Editing an antibody Fv against an AlpA family regulator

The target is an AlpA family phage regulatory protein from Burkholderiaceae, possibly just one domain of it. The site is a largely helical surface with an adjoining loop.

Target sequence: MLNAKKLGLEVFLRESQLLGERFVPFTKATLWRKVRDKSFPQPVKLSAGVTAWKLSDVQEWQRAQLAAAGAQ

Starting Fv: VH: QVQLQQPGAELVKPGASVKMSCKASGYTSDYVEYTWVKQRPGQGLEWIGDIMTFIGYINYNEKFKSKATLTVDTSSSTAYMQLRSLTSEDSAVYYCARYDILSDTDNTVSLYWGQGTSVTVSS VL: DIVLTQSPVSLAVSLGQRATISCRASESVLRYGVNLMYWYQQKPGQAPKLLIYRASNLQSGIPARFSGSGSRTDFTLTIHPVEADDVATYYCQQTAGTSPTFGGGTKLEIK

The predicted pose of the binder on its target:
Amino acid sequence: MLNAKKLGLEVFLRESQLLGERFVPFTKATLWRKVRDKSFPQPVKLSAGVTAWKLSDVQEWQRAQLAAAGAQ
Amino acid sequence: QVQLQQPGAELVKPGASVKMSCKASGYTSDYVEYTWVKQRPGQGLEWIGDIMTFIGYINYNEKFKSKATLTVDTSSSTAYMQLRSLTSEDSAVYYCARYDILSDTDNTVSLYWGQGTSVTVSS
Amino acid sequence: DIVLTQSPVSLAVSLGQRATISCRASESVLRYGVNLMYWYQQKPGQAPKLLIYRASNLQSGIPARFSGSGSRTDFTLTIHPVEADDVATYYCQQTAGTSPTFGGGTKLEIK
Repeated sequence: MLNAKKLGLEVFLRESQLLGERFVPFTKATLWRKVRDKSFPQPVKLSAGVTAWKLSDVQEWQRAQLAAAGAQ
Repeated sequence: QVQLQQPGAELVKPGASVKMSCKASGYTSDYVEYTWVKQRPGQGLEWIGDIMTFIGYINYNEKFKSKATLTVDTSSSTAYMQLRSLTSEDSAVYYCARYDILSDTDNTVSLYWGQGTSVTVSS
Repeated sequence: DIVLTQSPVSLAVSLGQRATISCRASESVLRYGVNLMYWYQQKPGQAPKLLIYRASNLQSGIPARFSGSGSRTDFTLTIHPVEADDVATYYCQQTAGTSPTFGGGTKLEIK
């Protein structure tokens, strides 16, 4: 977790961070297929050429996966 | 909205190659996937392959790896498929489709189809 | 490749009645809690039209009389009530395998 989250700020993850730091267990192609199919959060455009995911959206997705897996 | 234009028909000889286009109009986007589908007369749909040029990804159906080559010219928003070593088995309608991967709208998949190119292989 | 088997191959349904089309996959299409199964409508001389994505989600612009259900290997497209505009061939598609595949199609007619 970045220090920005401790300050109540949103954390943004670029594709390389999302995949490389294992927030999700996807290949690059799988990630973009899931965005295409609306089964993973849409990224936001922070500026021209900068596309990133909100950590809060990724965490919501992760929590939904745990619930669907029957987190008994 | 986005429209995909494909040539209506191609008449080709056995053993030749054909390169068909799929031109997108309406707007441009960096986050697109083109996919190609074959349909022989009176038969079902068969996936050929897809291409996401923004991540350098091309995925082919194993059955088509030696038959088809997929490319995209991003400056003209045009996808291409080349079929080589044509036989009568290649006579079919070939559809292109385009996903706009980033979408403003929840509860929809932004998918657009061309009307197909009818390829006839005859001697 | 994941093989999709549709049944029936064709059916005739009276206007206002229910049409039920089955698609069975040779292995599960469930991936990360999502069933990667899609339904298309195709009319003669036209490109396929997406009806249902991820097994049960109605595509924008598609009438609510179309619905999808099922999980893992067994999936159903339901049309109720059937209207004359629904005369078409219907295909299921999976995107869970290495290669997407389509079912063989089901032709719907009005009797």

All structures and binding effects here are inferred by computation, not observed. Numbering is sequential along each chain. Binder residues are marked VH or VL, and unmarked residues are the target's. Each trial edits the parent sequence, the best design so far.

Trial 1. VL Y32H replaces a CDR-L1 tyrosine lying against Pro25, Phe26 and Lys34. The predicted binding verdict is steady, and the parent sequence stays. Histidine gives up Pro25, reaches Trp61, and hydrogen-bonds to Lys34 and, through backbone, Gln65. These gains and losses apparently cancel.

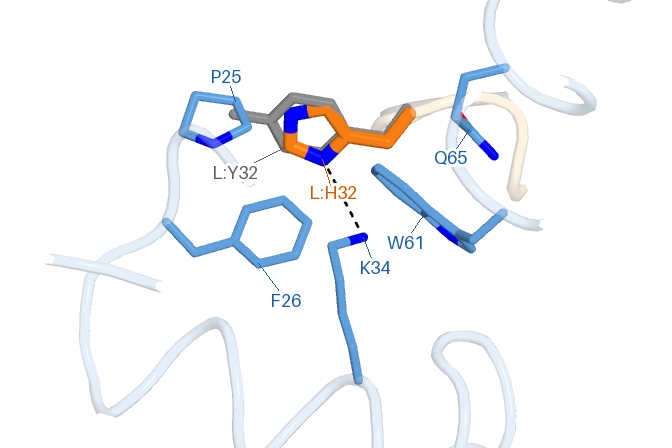
VL Y32H near Pro25, Phe26, Lys34, Trp61 and Gln65, with the old side chain gray, the new one orange and target residues blue. Throughout, dashed lines are the polar contacts of just the one model drawn; the text counts only contacts that most of the models share.

Trial 2. VH L102G and VH T108R alter CDR-H3, where the leucine rests on Trp32 and Pro43 and the threonine grazes Lys38. The pair is predicted to hinder binding and is dropped. No reliable pose emerges. Glycine removes a hydrophobic contact and arginine adds positive charge near a lysine, so either could be responsible.

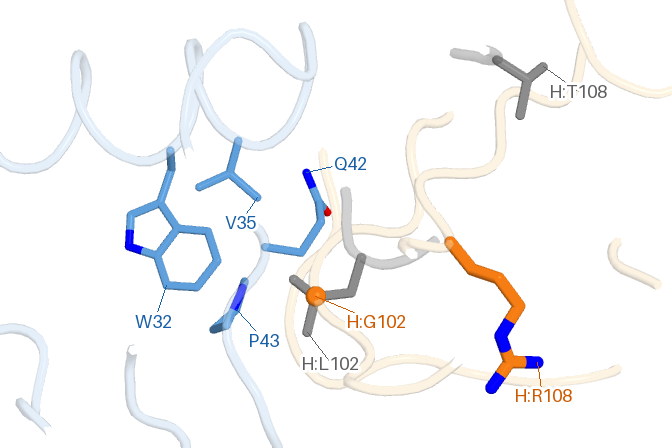
VH L102G and T108R, with Trp32, Val35, Gln42 and Pro43.

Trial 3. VH T108N changes that same threonine at the edge of Lys38. No net effect on binding is predicted, and the parent sequence stands. Asparagine finds no stable partner, while contacts elsewhere reshuffle, with gains at Lys38 and losses at Asp37. The threonine seems to contribute little.

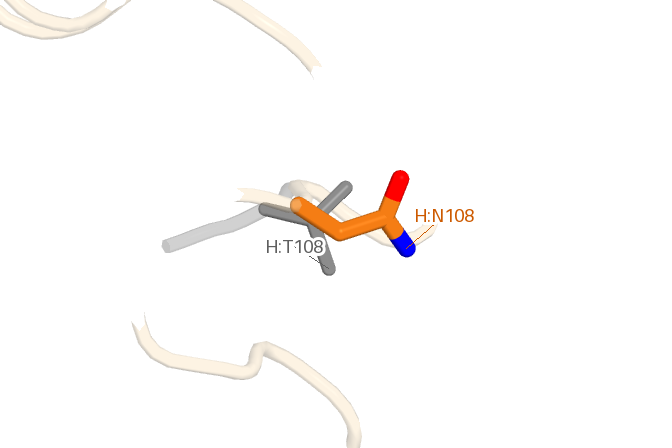
VH T108N, with the old binder laid onto the new pose and no target residue near enough to draw.

Trial 4. VH Y57K and VH S103A replace a CDR-H2 tyrosine touching Ala29 and hydrogen-bonding to Arg33, and a CDR-H3 serine hydrogen-bonding to Lys38 and, through backbone, Gln42. Predicted binding gets far worse, and both are discarded. The complex cannot be placed with confidence. Lysine may repel Arg33, but the lost serine hydroxyl could also matter.

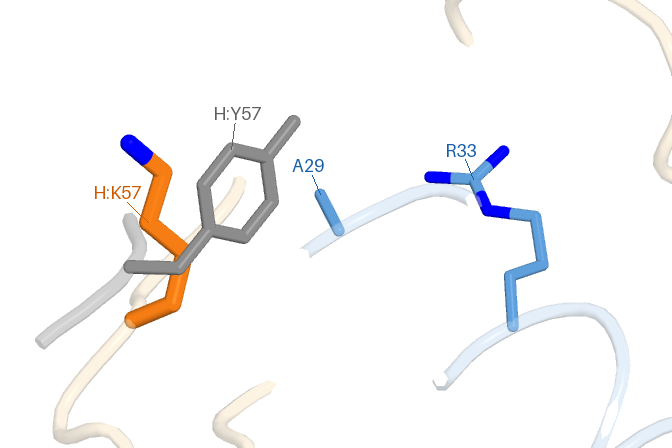
VH Y57K, with Ala29 and Arg33.

Trial 5. VL Y32E replaces the tyrosine against Pro25, Phe26 and Lys34, while VL T95V changes a CDR-L3 residue brushing Arg36 and Asp37. The computed verdict is improved binding, and both enter the parent sequence. Glutamate forms a salt bridge with Lys34, valine remains peripheral, and VH Tyr57 slips off Arg33. The charge pair is the likelier cause, though this trial cannot separate the edits.

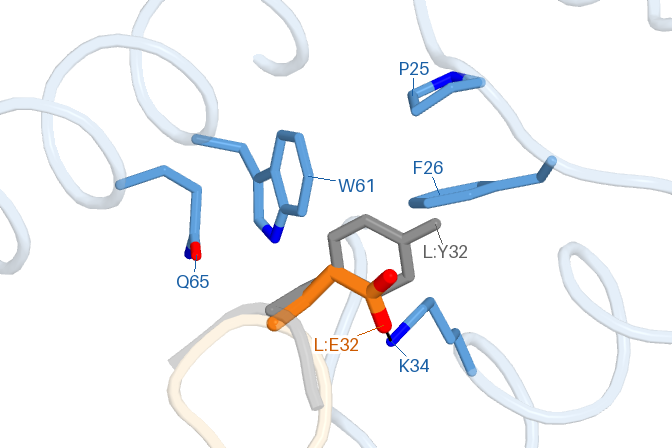
VL Y32E, with Pro25, Phe26, Lys34, Trp61 and Gln65.

Trial 6. VH I101L swaps isomers at a CDR-H3 position touching Trp32, Val35 and Arg36. This is expected to hinder binding, so isoleucine stays. Leucine keeps Trp32 and Arg36 but misses Val35. Isoleucine's branch near the backbone may fit the surface or shape the loop better.

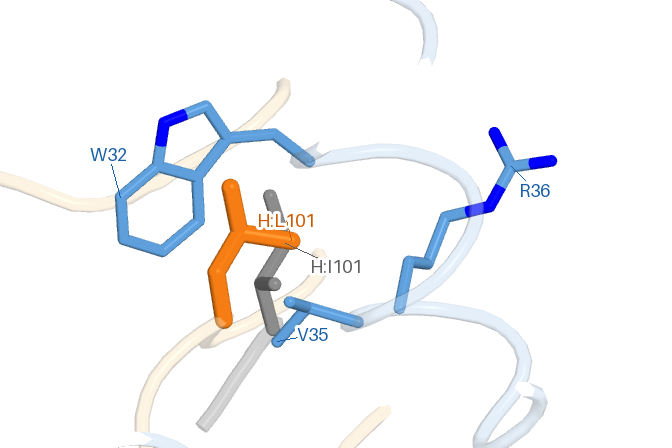
VH I101L, with Trp32, Val35 and Arg36.

Trial 7. VH N59R replaces a CDR-H2 asparagine that only skims Arg33. What follows is a predicted enhancement of binding, and the edit is kept. The arginine sits close to Arg33 and Arg36, where like charges should repel, so the contacts do not explain the gain.

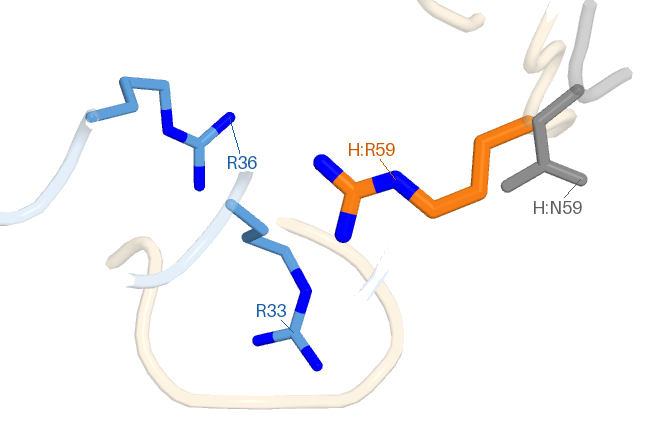
VH N59R, with Arg33 and Arg36.

Trial 8. VH D50E lengthens an aspartate just within reach of Arg36, and VH F54M replaces a phenylalanine against Trp32, both in CDR-H2. Modelled binding gets worse, and neither is kept. Glutamate bridges to Arg33 and Arg36, and methionine still meets Trp32, but VH Leu102 loses its Trp32 contact. Poorer packing around that tryptophan may outweigh the new salt bridges.

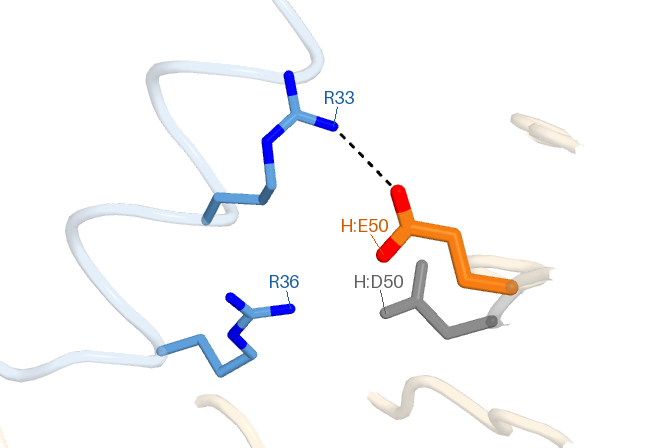
VH D50E, with Arg33 and Arg36.

Trial 9. VH Y57D replaces the tyrosine that now rests only on Ala29. The predicted verdict is improved binding, and the edit joins the parent sequence. Aspartate keeps Ala29 and adds a salt bridge to Arg33. Matching that arginine's charge probably explains the gain, consistent with the poorer result for the pair containing lysine here.

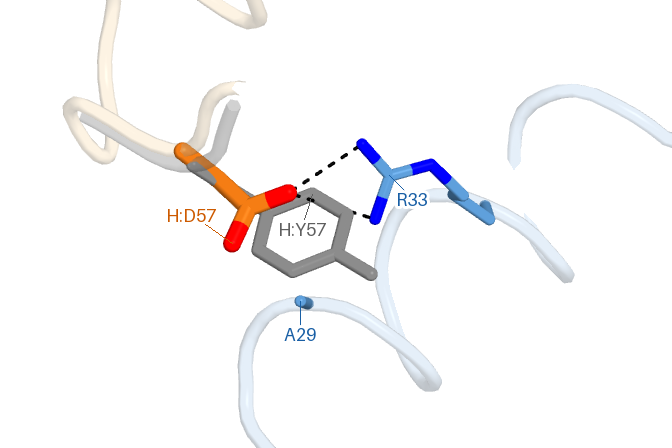
VH Y57D, with Ala29 and Arg33.

Trial 10. VH E33A truncates a CDR-H1 glutamate that lies along Arg36 and forms a salt bridge with it. This is predicted to hinder binding severely, and the glutamate stays. No dependable pose remains. Since the edit stands alone, this charge pair looks like an anchor of the interface.

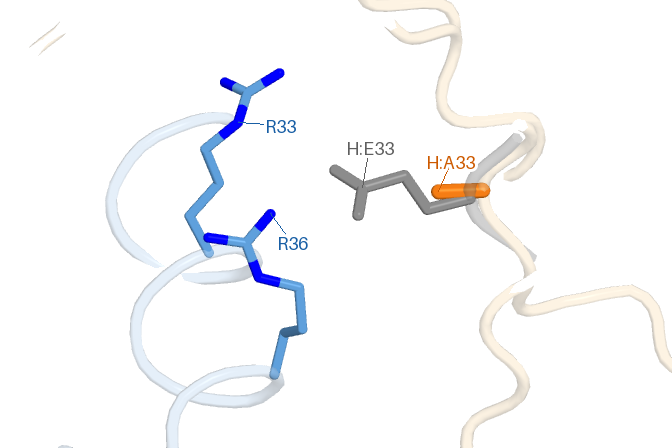
VH E33A, with Arg33 and Arg36, the variant laid onto the earlier design's pose.

Trial 11. VH F54Y adds a hydroxyl to the ring against Trp32. The computed result is impaired binding, and the edit is dropped. Tyrosine keeps Trp32, touches Lys28 and hydrogen-bonds to Glu15, so the contacts alone do not account for the loss. Perhaps the hydroxyl costs more to strip of water than its bond repays.

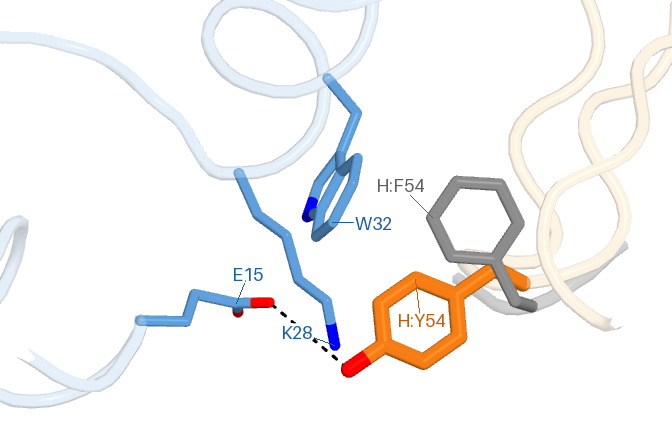
VH F54Y, with Glu15, Lys28 and Trp32.

Trial 12. VH R59N reverts the arginine, which now leans on Arg33, and VH D104E lengthens a CDR-H3 aspartate salt-bridged to Lys38. Predicted binding gets worse, leaving the parent sequence unchanged. Glutamate preserves the bridge, while asparagine hardly reaches Arg33. Given trial 7, the reversion is the likelier cause.

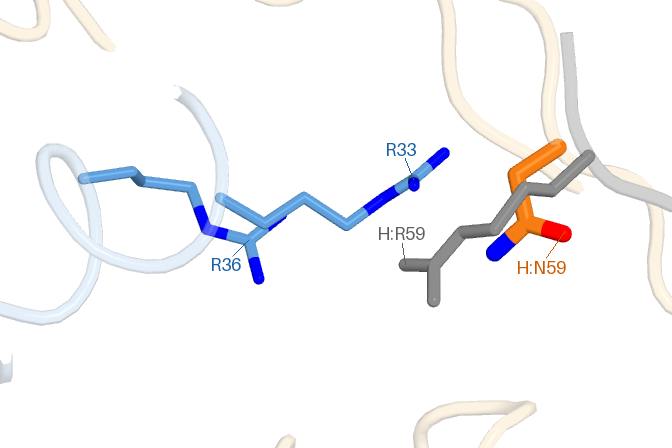
VH R59N, with Arg33 and Arg36.

Trial 13. VH F54T replaces the ring on Trp32, and VL E32D shortens the glutamate that bridges to Lys34 and now touches Ser39, Trp61 and Gln65. The modelled verdict is worsened binding, and both are set aside. Threonine loses Trp32 and only grazes Lys28, while aspartate keeps the salt bridge but loses Trp61. Either smaller side chain may leave too little packing.

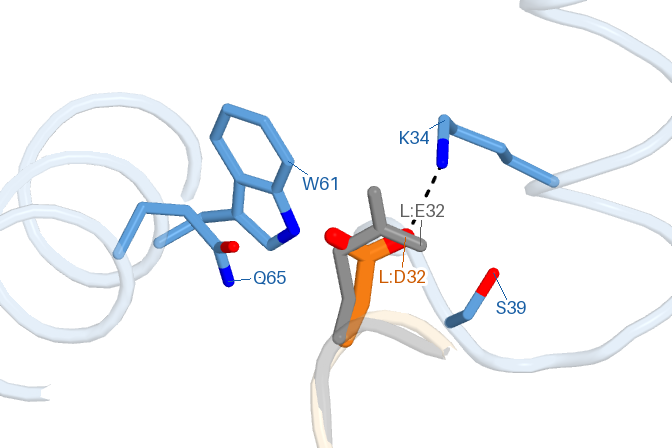
VL E32D, with Lys34, Ser39, Trp61 and Gln65.

Trial 14. VH L102D charges the position resting on Trp32 and Pro43, and VL L36I alters a leucine against Asp37. The pair is expected to hinder binding and is not kept. Isoleucine holds Asp37. Aspartate leaves the hydrophobic patch to pair with Lys45, and VH Asp104 loses its bridge to Lys38. That looks a poor exchange, although neither edit is tested alone.

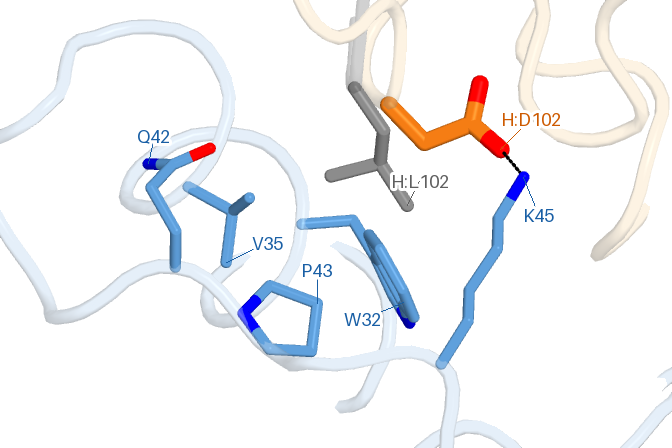
VH L102D, with Trp32, Val35, Gln42, Pro43 and Lys45.

Trial 15. VH R59N and VL E32Y restore starting residues in place of the arginine against Arg33 and the glutamate paired with Lys34. A large impairment of binding is predicted, and the parent sequence holds. Tyrosine returns to Pro25 and Phe26, the Lys34 salt bridge disappears, and asparagine makes only marginal contact with Arg33. VH Glu33 and VH Asp57 also lose packing, suggesting a wider disturbance.

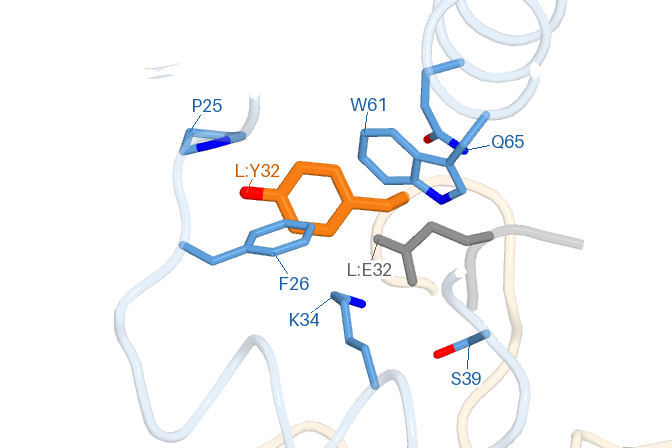
VL E32Y, with Pro25, Phe26, Lys34, Ser39, Trp61 and Gln65.

Trial 16. VL E32Y alone replaces the glutamate that contacts Lys34, Ser39, Trp61 and Gln65. Predicted binding gets worse, so glutamate stays. Tyrosine touches the same residues but cannot form the salt bridge, which points to charge as glutamate's advantage. The larger drop in trial 15 suggests that VH Arg59 contributes too.

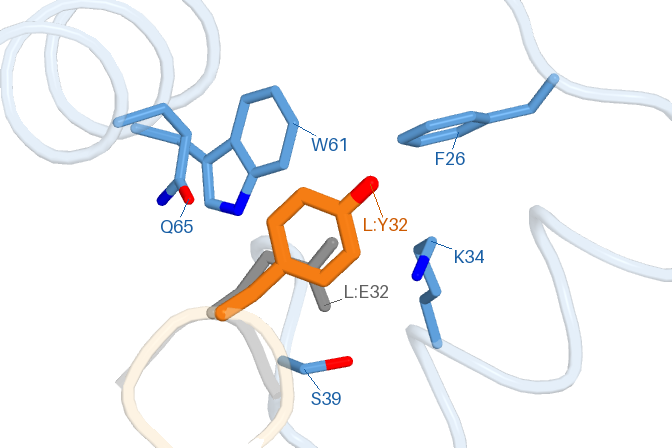
VL E32Y, with Phe26, Lys34, Ser39, Trp61 and Gln65.

Trial 17. VH F54W enlarges the ring against Trp32, and VH Y99H replaces a CDR-H3 tyrosine lying on Arg36. The computed verdict is improved binding, and both are carried forward. Tryptophan keeps the Trp32 contact, histidine only brushes Arg36, and VH Ile101 loses Val35, so that contact is evidently dispensable here. A broader aromatic face may suit Trp32, but neither edit can be credited separately.

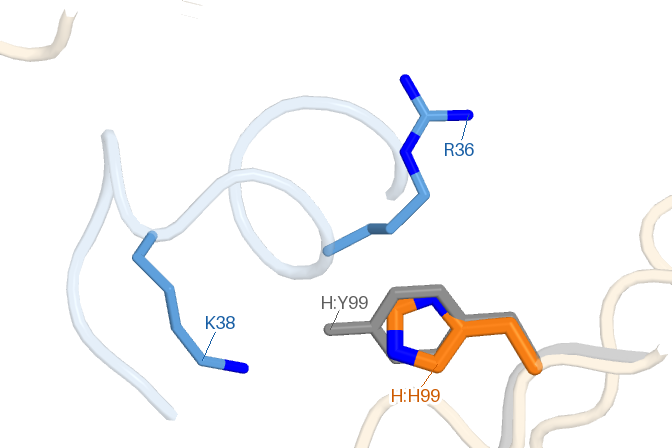
VH Y99H, with Arg36 and Lys38.

The best design overall carries VH F54W, Y57D, N59R and Y99H with VL Y32E and T95V. It is predicted to bind far better than the start, with a confidently modelled interface.

Final Fv: VH: QVQLQQPGAELVKPGASVKMSCKASGYTSDYVEYTWVKQRPGQGLEWIGDIMTWIGDIRYNEKFKSKATLTVDTSSSTAYMQLRSLTSEDSAVYYCARHDILSDTDNTVSLYWGQGTSVTVSS VL: DIVLTQSPVSLAVSLGQRATISCRASESVLREGVNLMYWYQQKPGQAPKLLIYRASNLQSGIPARFSGSGSRTDFTLTIHPVEADDVATYYCQQVAGTSPTFGGGTKLEIK

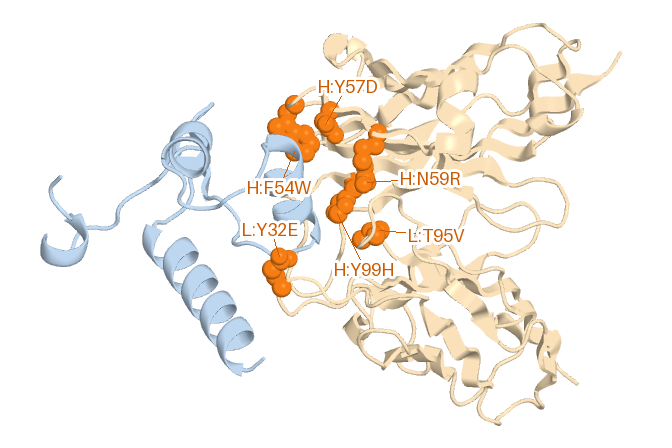
The final complex, target pale blue and binder pale orange, with side chains that differ from the start as orange spheres.

For this target, the predictions favor acidic side chains placed against its basic residues. VH Glu33 opposite Arg36 is the clearest requirement, followed by VH Asp57 opposite Arg33 and VL Glu32 opposite Lys34. VH Asp104 pairs with Lys38, though its charge is never removed to test it. VH Arg59 is the exception, favored despite its positive neighbors for reasons the contacts leave unclear.

Around Trp32, the predictions favor substantial hydrophobic side chains: phenylalanine or tryptophan at VH 54 and leucine at VH 102, with isoleucine preferred to leucine nearby at VH 101. VH Tyr31, Met52 and Ile55 also line Trp32 but are untested.

They disfavor removing the acid at VH 33 or VL 32 and adding a hydroxyl at VH 54. Paired edits also caution against lysine at VH 57 and against shrinking or charging the residues on Trp32. Extra salt bridges do not rescue the designs that lose packing there.